Student: The target is a GntR-family DNA-binding transcriptional regulator from Microbacterium, and the binder is a 63-residue minibinder.

Target: MASRDARSLGEQVFHRIAEAIVVDELPPGMRVRDVALGQRFHVSRSPVREALHRLERIGLVEILPSRTTQVTIVNDQTVAQTLAYAGYQAGLAVRQSLPRLTASERRQALDLIDEVAQQADDPARGSAARRALFSFFSAHSGNAVHHAHMRDMEYAFERNLRSVVLPLGPIDRRCLAGLREATRRGDGDDGERWVRVLHGLAPLPASEEDPGISDGAPEPPAVRP

Starting design: MEDLFDFSPDDFEDEDELQKFLKKELKPEFKKMSNANRVKIVMLFNGHYGVDYTLEEFKEIMK

A model of the two together, with the target as the first chain:
């Protein structure tokens, strides 16, 4: 017609299968077959095979030596590896976006950070808020190569990390406050550091006061509780 | 749990001292956590103290 810019059948099928995996309609360990999926989505085998290979590249399915395809398992290692990967990638997006944000975009980023901070005890809303925040940073990084890869990986982040919640409320809140301040100042390096701390990839900065005269013992531990 | 991260890696003489501190400060909350959040706390601890405990090693410390 006027344009062939409608997504290819393989791309459309990719998104539908990815969404089915994320919402557990195709659960971990389930065998998936290109013929059955073709029947389910009313397409031939070819676009299904194309979609399954793309899903394998992002870790949502695996193709076994027997040529059997199945939805991947989420275990402790999957959670840890996904948290680490997401943390480094989100850190890069923050580093590259913070110096580039317009005033309007900076206000939007600050609002998104505040939304994440408000969702500390609700895993589903917390996951959605974090995704909105880091998708925003990725989209504004000025790095189209990185952003294109992160759009695909968002399915894996959501599926693999959906059970990650905030049992560390004060620590996570401190990281978000640090990210908020870095965002306000446009400090990409500091923002990246706080995102890395949030994901366990860097040490939590010490709360230091000016050490002008430091002969006396610091007071904080004796009076804090 | 915030107290767990108020110290630097250099505040402890050896791993036994660190493990005793960890058990004292974290065990009650760790036992209530889901497994996904236990993975996250282990990563936060490892990143902060420059160590590389697995989740299973953490569970042993918490016994």
């Amino acid at each position: 017609m006027a344009s062939r810019d409608a997504r290819s059948l393989g791309e459309q099928v990719f998104h539908r299968i990815a969404e089915a995996i994320v919402v557990d309609e195709l659960p971990p360990g389930m065998r998936v077959r290109d013929v059955a999926l073709g029947q389910r989505f009313h397409v031939s085998r070819s676009p299904v095979r194309e979609a399954l290979h793309r899903l394998e590249r992002i870790g949502l399915v695996e193709i076994l030596p027997s040529r059997t395809t199945q939805v991947t398992i989420v275990n402790d290692q999957t959670v840890a590896q996904t948290l680490a990967y997401a943390g480094y990638q989100a850190g890069l997006a923050v580093r590259q976006s913070l110096p580039r944000l317009t005033a309007s975009e900076r206000r939007q980023a600050l609002d998104l950070i505040d939304e994440v901070a408000q969702q500390a005890d609700d895993p589903a809303r917390g996951s959605a808020a974090r995704r909105a925040l880091f998708s925003f940073f990725s989209a504004h990084s000025g790095n189209a190569v990185h952003h294109a890869h992160m759009r695909d990986m968002e399915y894996a982040f959501e599926r693999n990390l959906r059970s990650v919640v905030l049992p560390l409320g004060p620590i996570d809140r401190r990281c978000l406050a640090g990210l908020r301040e870095a965002t306000r100042r446009g400090d990409g390096d500091d923002g990246e550091r706080w995102v890395r701390v949030l994901h366990g990839l860097a040490p939590l900065p010490a709360s230091e006061e000016d050490p002008g005269i430091s002969d006396g013992a610091p007071e904080p531990p004796a009076v804090r509780p | 749990m915030e107290d767990l991260f108020d110290f630097s890696p250099d505040d402890f003489e050896d791993e036994d001292e660190l493990q005793k501190f960890l058990k004292k400060e974290l065990k009650p909350e760790f036992k209530k956590m889901s497994n996904a959040n236990r993975v996250k706390i282990v990563m936060l601890f490892n990143g902060h103290y420059g160590v590389d405990y697995t989740l299973e090693e953490f569970k042993e410390i918490m016994k």

How does the binder sit?

Tutor: Every structure and binding effect here comes from computation, with nothing measured. The binder leans on its second helix: V39 and M43 cover the target's V79, A80, L83 and A84, N35 hydrogen bonds to D76, and K40 forms a salt bridge with D172. The binder's N37 and H48 hydrogen bond to the target backbone at V165 and L204, while its opening loop rests on I171. Throughout, positions up to 63 are the binder's, and higher ones the target's.

Student: True or false: D6→S + H48→N is predicted to outperform the starting design.

Tutor: False, it is predicted to underperform and is dropped. Position 6 has no steady contact either way. N48 keeps the hydrogen bond to the target's L204 backbone but no longer lies against P203 and L204, and the binder shifts. The histidine ring probably supplies packing that a small amide cannot.

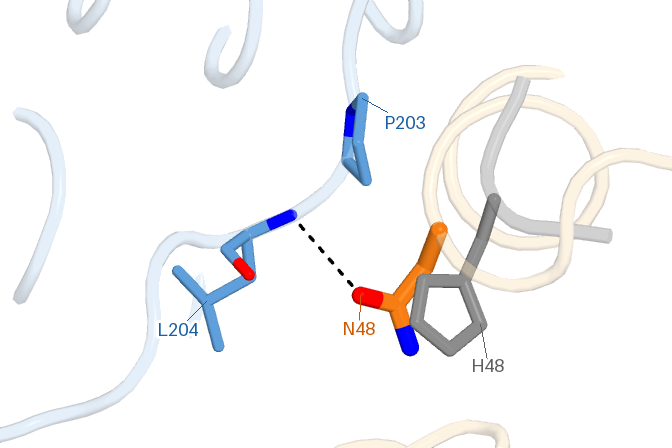
H48→N beside the target's P203 and L204, with the old side chain gray, the new one orange and target residues blue. Only one of the repeated predictions is pictured each time, with dashes for its possible hydrogen bonds; only those that persist from model to model count as bonds in the text.

Student: Which direction does predicted affinity move with M43→L + L44→I?

Tutor: Sharply downward. Leucine 43 still meets the target's A80 and L83 but loses A84. Position 44 goes from grazing V197, L198 and G200 to resting on I171, and the pose changes. Methionine's flexible reach may matter, though the mutations cannot be separated.

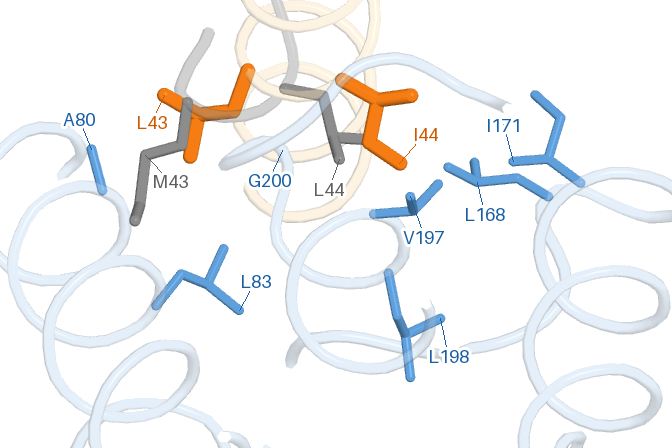
M43→L + L44→I with the target's A80, L83, I171 and V197.

Student: In what direction, if any, would M33→R + G47→H move modelled binding?

Tutor: Far downward. R33 and H47 gain hydrogen bonds to the target backbone at P167 and G200, and H47 presses on L201 and A202. But the binder moves, H48 loses L204, and N37 stops packing on V165. The new contacts seem to come at the expense of more useful ones.

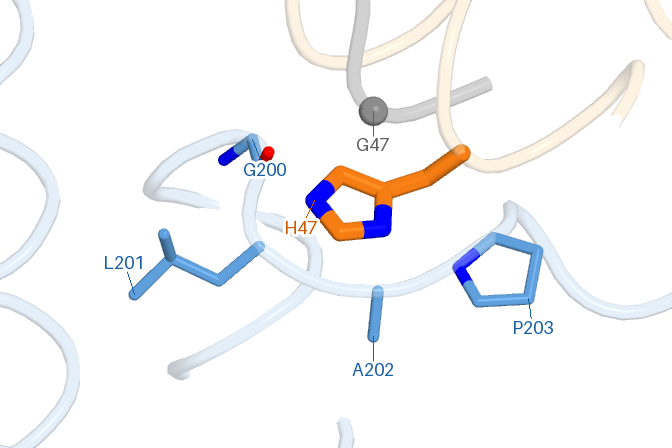
G47→H with the target's G200 through P203.

Student: True or false: M1→E + L44→E should beat the starting design in the model.

Tutor: False, it falls far short, with no reliable pose. Originally M1 brushes the target's L168, and L44 brushes V197, L198 and G200. Negative charge plausibly suits neither greasy spot, especially with the target's acidic D172 near position 44.

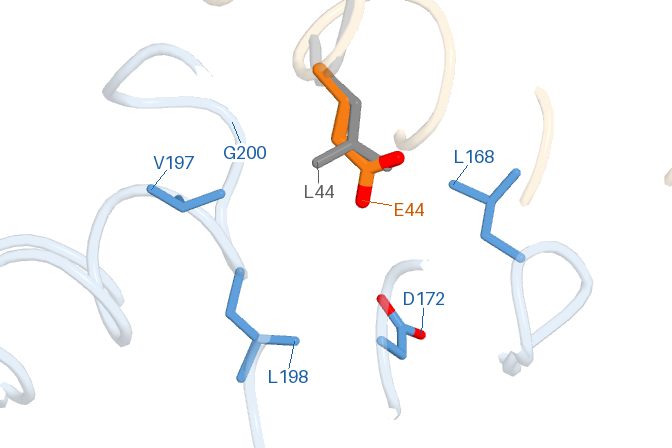
L44→E, laid onto the earlier design's pose, near the target's D172, V197 and L198.

Student: Which way does predicted affinity go with M1→K + V39→A?

Tutor: Steeply downward, and the binder's placement becomes uncertain. Valine 39 covers the target's D76, V79 and A80, so trimming it may leave a gap. The charge replacing M1 could also contribute.

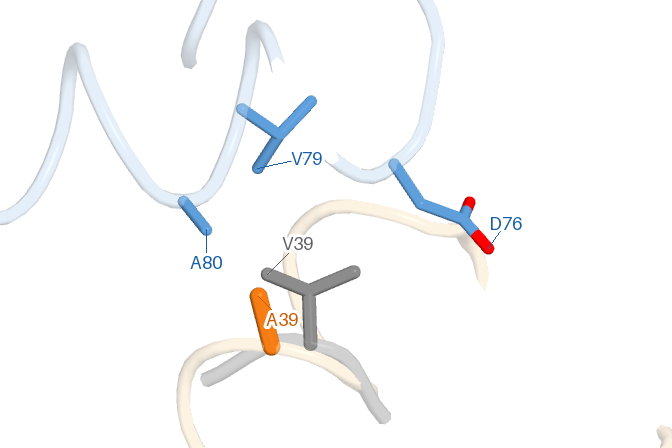
V39→A with the target's D76, V79 and A80.

Student: Where, if anywhere, would E2→W + N35→E + G47→Y take computed binding?

Tutor: Far downward, again without a trustworthy pose. Glutamate replaces a hydrogen-bond partner of the target's D76 with a like charge, and tyrosine adds bulk where glycine skims G200, A202 and P203. Either might be responsible, as might tryptophan where E2 meets I171.

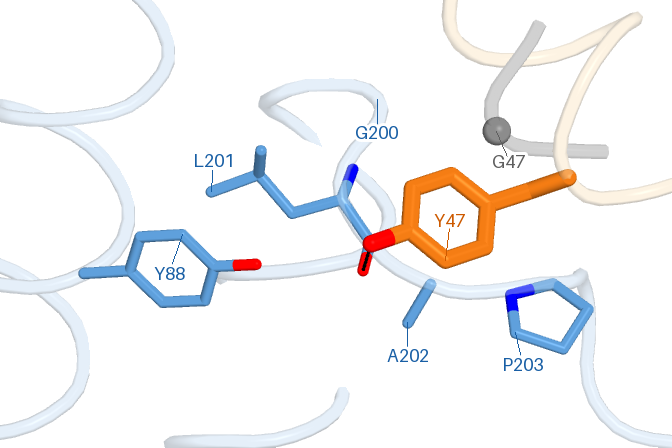
G47→Y with the target's Y88 and G200 through P203.

Student: True or false: D16→K + N35→S + G47→A is expected to outperform the starting design.

Tutor: True, and it becomes the best design so far. Alanine 47 settles against the target's G200, L201 and A202; its methyl plausibly fills a small space, and alanine favors helices more than glycine does. S35 retains the hydrogen bond to D76, and position 16 stays out of contact. The pose also adjusts, bringing A36 onto V79 and the binder's E17 and F21 onto the target's tail, so no single mutation can claim the gain.

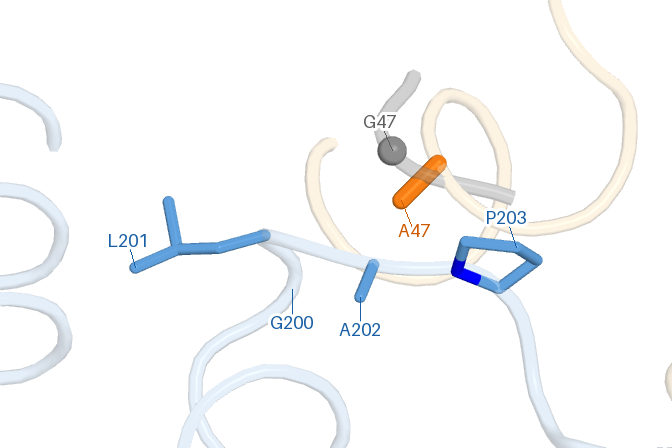
G47→A with the target's G200 through P203.

Student: Which direction does predicted affinity move with F12→I + H48→F?

Tutor: Far below the best design so far. Position 12 only grazes the target's tail either way. F48 packs against I171 and L204 but cannot hydrogen bond to the L204 backbone, and the binder shifts. Together with the asparagine variant, this suggests position 48 needs both a ring and a polar group.

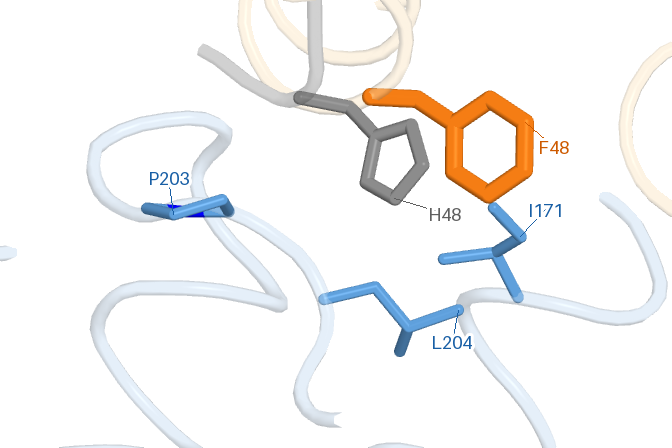
H48→F with the target's I171, P203 and L204.

Student: In what direction, if any, would F7→K + K40→R move modelled binding?

Tutor: Upward, making this the best design so far. R40 keeps lysine's salt bridge to the target's D172, its hydrogen bond to the L198 backbone and its packing on L83 and L166, though not L168. Arginine's broad charged group may serve both polar partners better. Meanwhile K7 gives up phenylalanine's contacts with P218 through P221, which appear dispensable. In the shifted pose, S34 hydrogen bonds to the S163 backbone and L44 reaches I171.

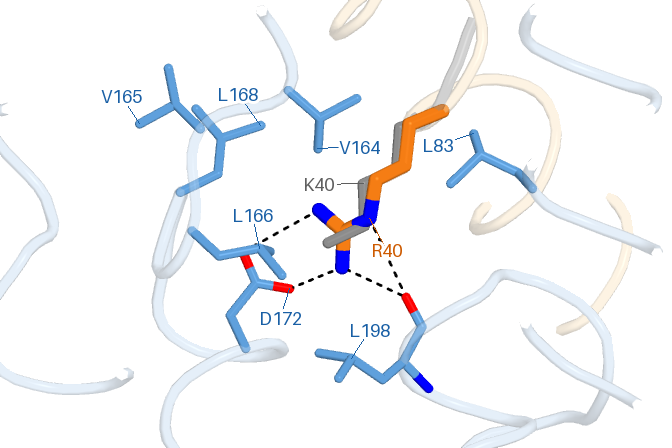
K40→R with the target's L83, L166, D172 and L198.

Student: True or false: Q19→E + E29→D + L55→I is predicted to outperform the best design so far.

Tutor: False, they roughly tie, so the mutations are not kept. Positions 19 and 29 lie away from the interface, and isoleucine 55 rests on the target's D76 as leucine does. A new salt bridge from K59 to D76 brings no evident net gain.

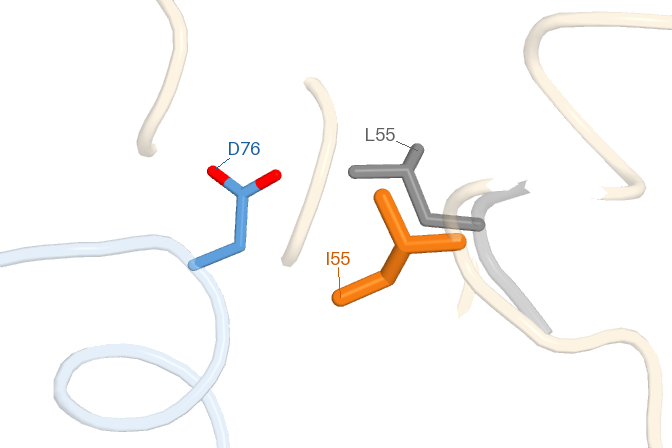
L55→I beside the target's D76.

Student: Which way does computed affinity go with M43→W + A47→V?

Tutor: Sharply downward, leaving no dependable pose. M43 fits against the target's A80, L83 and A84, and A47 against G200 and A202. Both replacements are bulkier, so crowding is a reasonable guess.

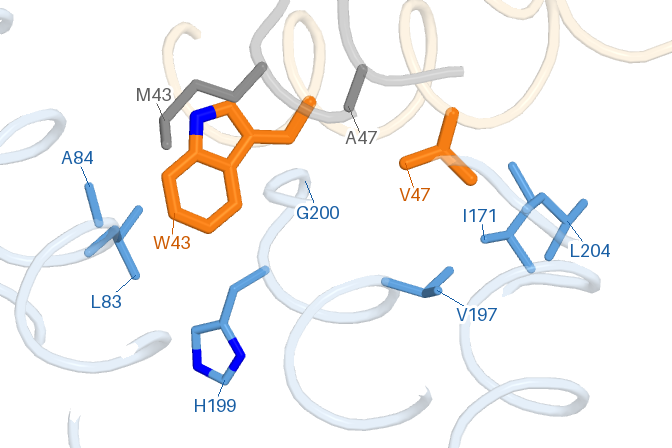
M43→W + A47→V with the target's L83, A84 and G200.

Student: How, if at all, would D6→S + A36→G + N37→Q move predicted binding?

Tutor: It stays about level, and nothing is carried forward. Glycine 36 loosens its contact with the target's V79 and S163, while Q37 preserves the hydrogen bond to the V165 backbone. R40 gains V164, but S35 loses its bond to D76. The contacts don't fully explain the tie. D6→S, still out of contact, looks tolerated, which points toward H48→N in the earlier design containing both.

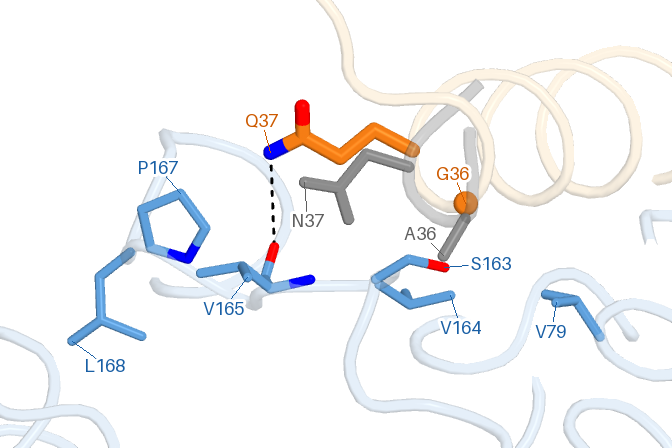
N37→Q + A36→G with the target's V79, S163, V165 and L168.

Student: True or false: E2→L + A36→Q + L55→R should beat the best design so far in the model.

Tutor: False, it underperforms. Q36 adds contact with the target's V164 and a hydrogen bond to the S163 backbone, but S34 loses its own bond there, so this may be merely an exchange. L2 only grazes P170, where glutamate packs, and R55 touches D76 without a salt bridge. Which mutation costs most is unclear.

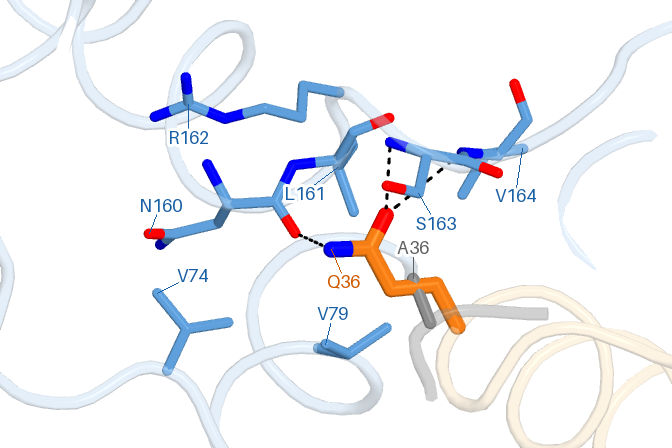
A36→Q with the target's V79, S163 and V164.

Student: Which direction does predicted affinity move with E2→L + A36→W?

Tutor: Far downward. L2 lies on the target's P170 and I171, and W36 keeps V79 but trades S163 for L161. The binder shifts, separating S34 from S163, M43 from A80 and A47 from G200. Since E2→L also appears in the previous, milder loss, tryptophan's bulk is the likelier cause.

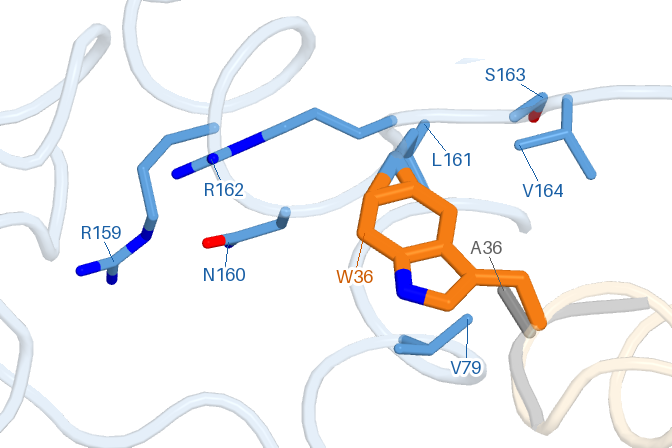
A36→W with the target's V79, L161 and S163.

Student: In what direction, if any, would E2→K + K59→E move modelled binding?

Tutor: Essentially none, so the best design so far stands. K2 has only a light touch on the target's P170, position 59 has no steady partner before or after, and S34's bond to S163 disappears. Neither mutated position seems sensitive to charge, unless their effects cancel.

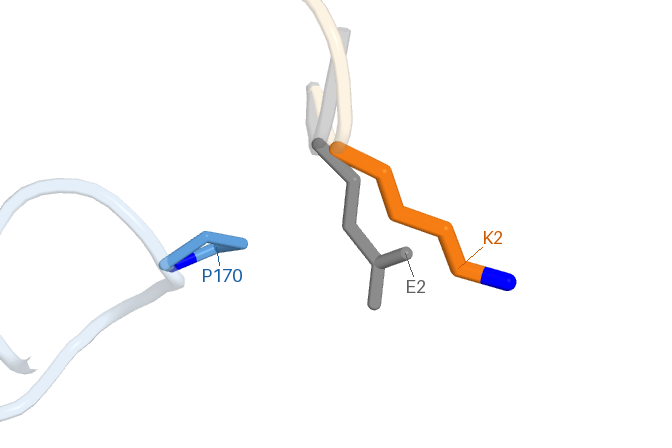
E2→K beside the target's P170.

Student: True or false: F5→I + S35→Y + A36→F is expected to outperform the best design so far.

Tutor: False, it underperforms badly. I5 keeps the target's I171 and adds L204. Y35 lies on N75 and D76, hydrogen bonding to the latter's backbone, and F36 extends to V74 and V164. Yet S34 loses S163, and H48 lets go of L204. Large rings at one end of the helix may disturb the fit at the other.

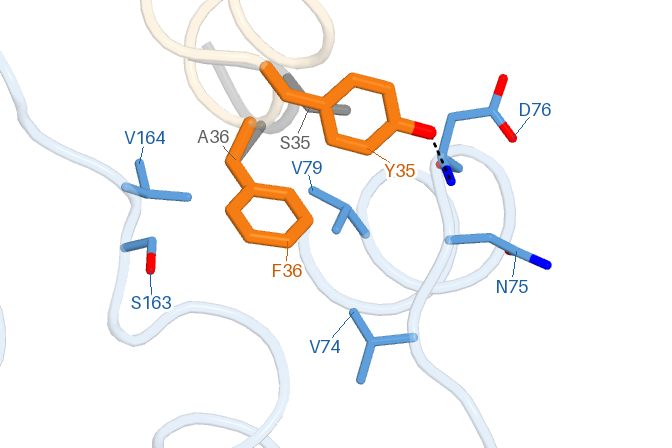
A36→F + S35→Y with the target's V74, N75, D76, V79 and S163.

Student: Which way does predicted affinity go with M43→F + L44→F?

Tutor: Steeply downward. F43 leaves methionine's place on the target's A80, L83 and A84 for G200, while F44 spreads over L168, I171 and V197. The binder moves, and A36 loses V79 and S163. Being hydrophobic is apparently insufficient here; shape seems to matter too.

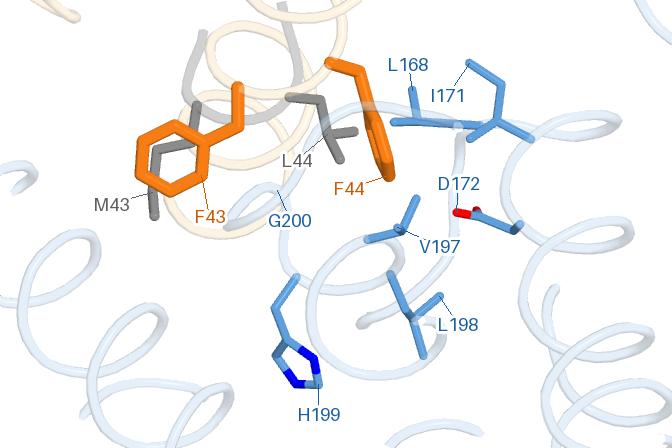
M43→F + L44→F with the target's L168, I171, V197 and G200.

Student: Where, if anywhere, would D3→N + S34→N take computed binding?

Tutor: Upward, and both mutations are kept. N34 hydrogen bonds to the target's S163 backbone as serine does, N37 regains packing on V165, and position 3 has no steady contact either way. Asparagine may seat the start of the helix better, but the contacts explain little of the gain.

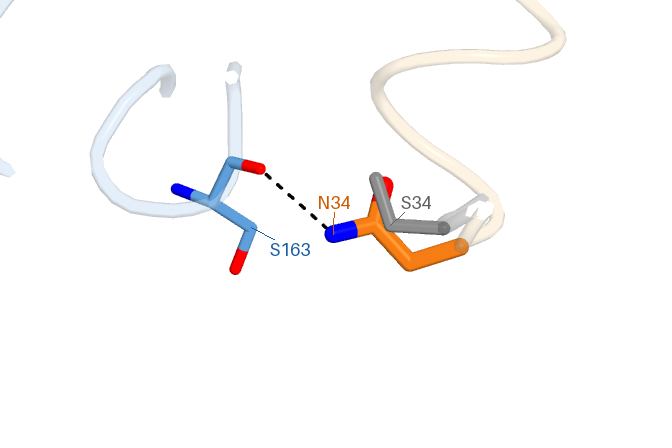
S34→N beside the target's S163.

Student: Which design is best overall?

Tutor: That last one, carrying D3→N + F7→K + D16→K + S34→N + N35→S + K40→R + G47→A. It is predicted to bind far better than the start, with a confidently modelled interface.

Final design: MENLFDKSPDDFEDEKELQKFLKKELKPEFKKMNSANRVRIVMLFNAHYGVDYTLEEFKEIMK

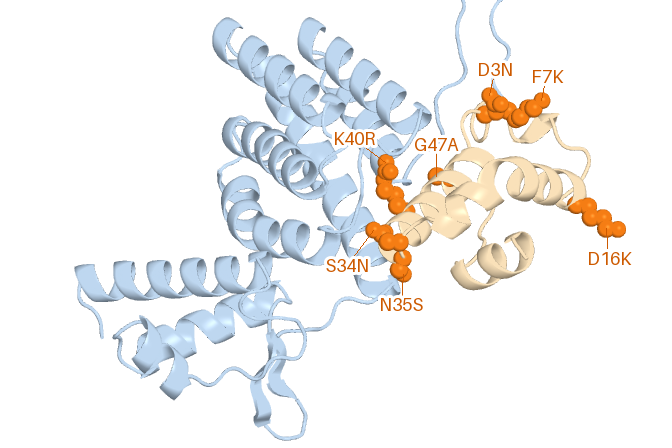
The whole final complex, with the target pale blue, the binder pale orange and side chains differing from the start as orange spheres.

Student: What does this target want from a binder?

Tutor: The predictions favor one closely fitted helix, though with mutations always grouped, individual preferences remain inferences. Its nonpolar center is V39 and M43 over the target's V79, A80, L83 and A84, with L44 against I171 and G200. Small residues suit position 36, beside V79 and S163, and alanine suits 47, beside G200 and A202.

Around that center, they favor arginine at 40 for the target's D172 and the L198 backbone, histidine at 48 to both pack on and hydrogen bond with L204, and modest polar residues at 34, 35 and 37 for S163, D76 and V165.

They disfavor bulky rings at 35, 36, 43, 44 and 47, negative charge at 35 or 44, shrinking V39, and even conservative swaps of M43 and L44 together. Above all, they warn against gaining contacts at the price of displacing the helix.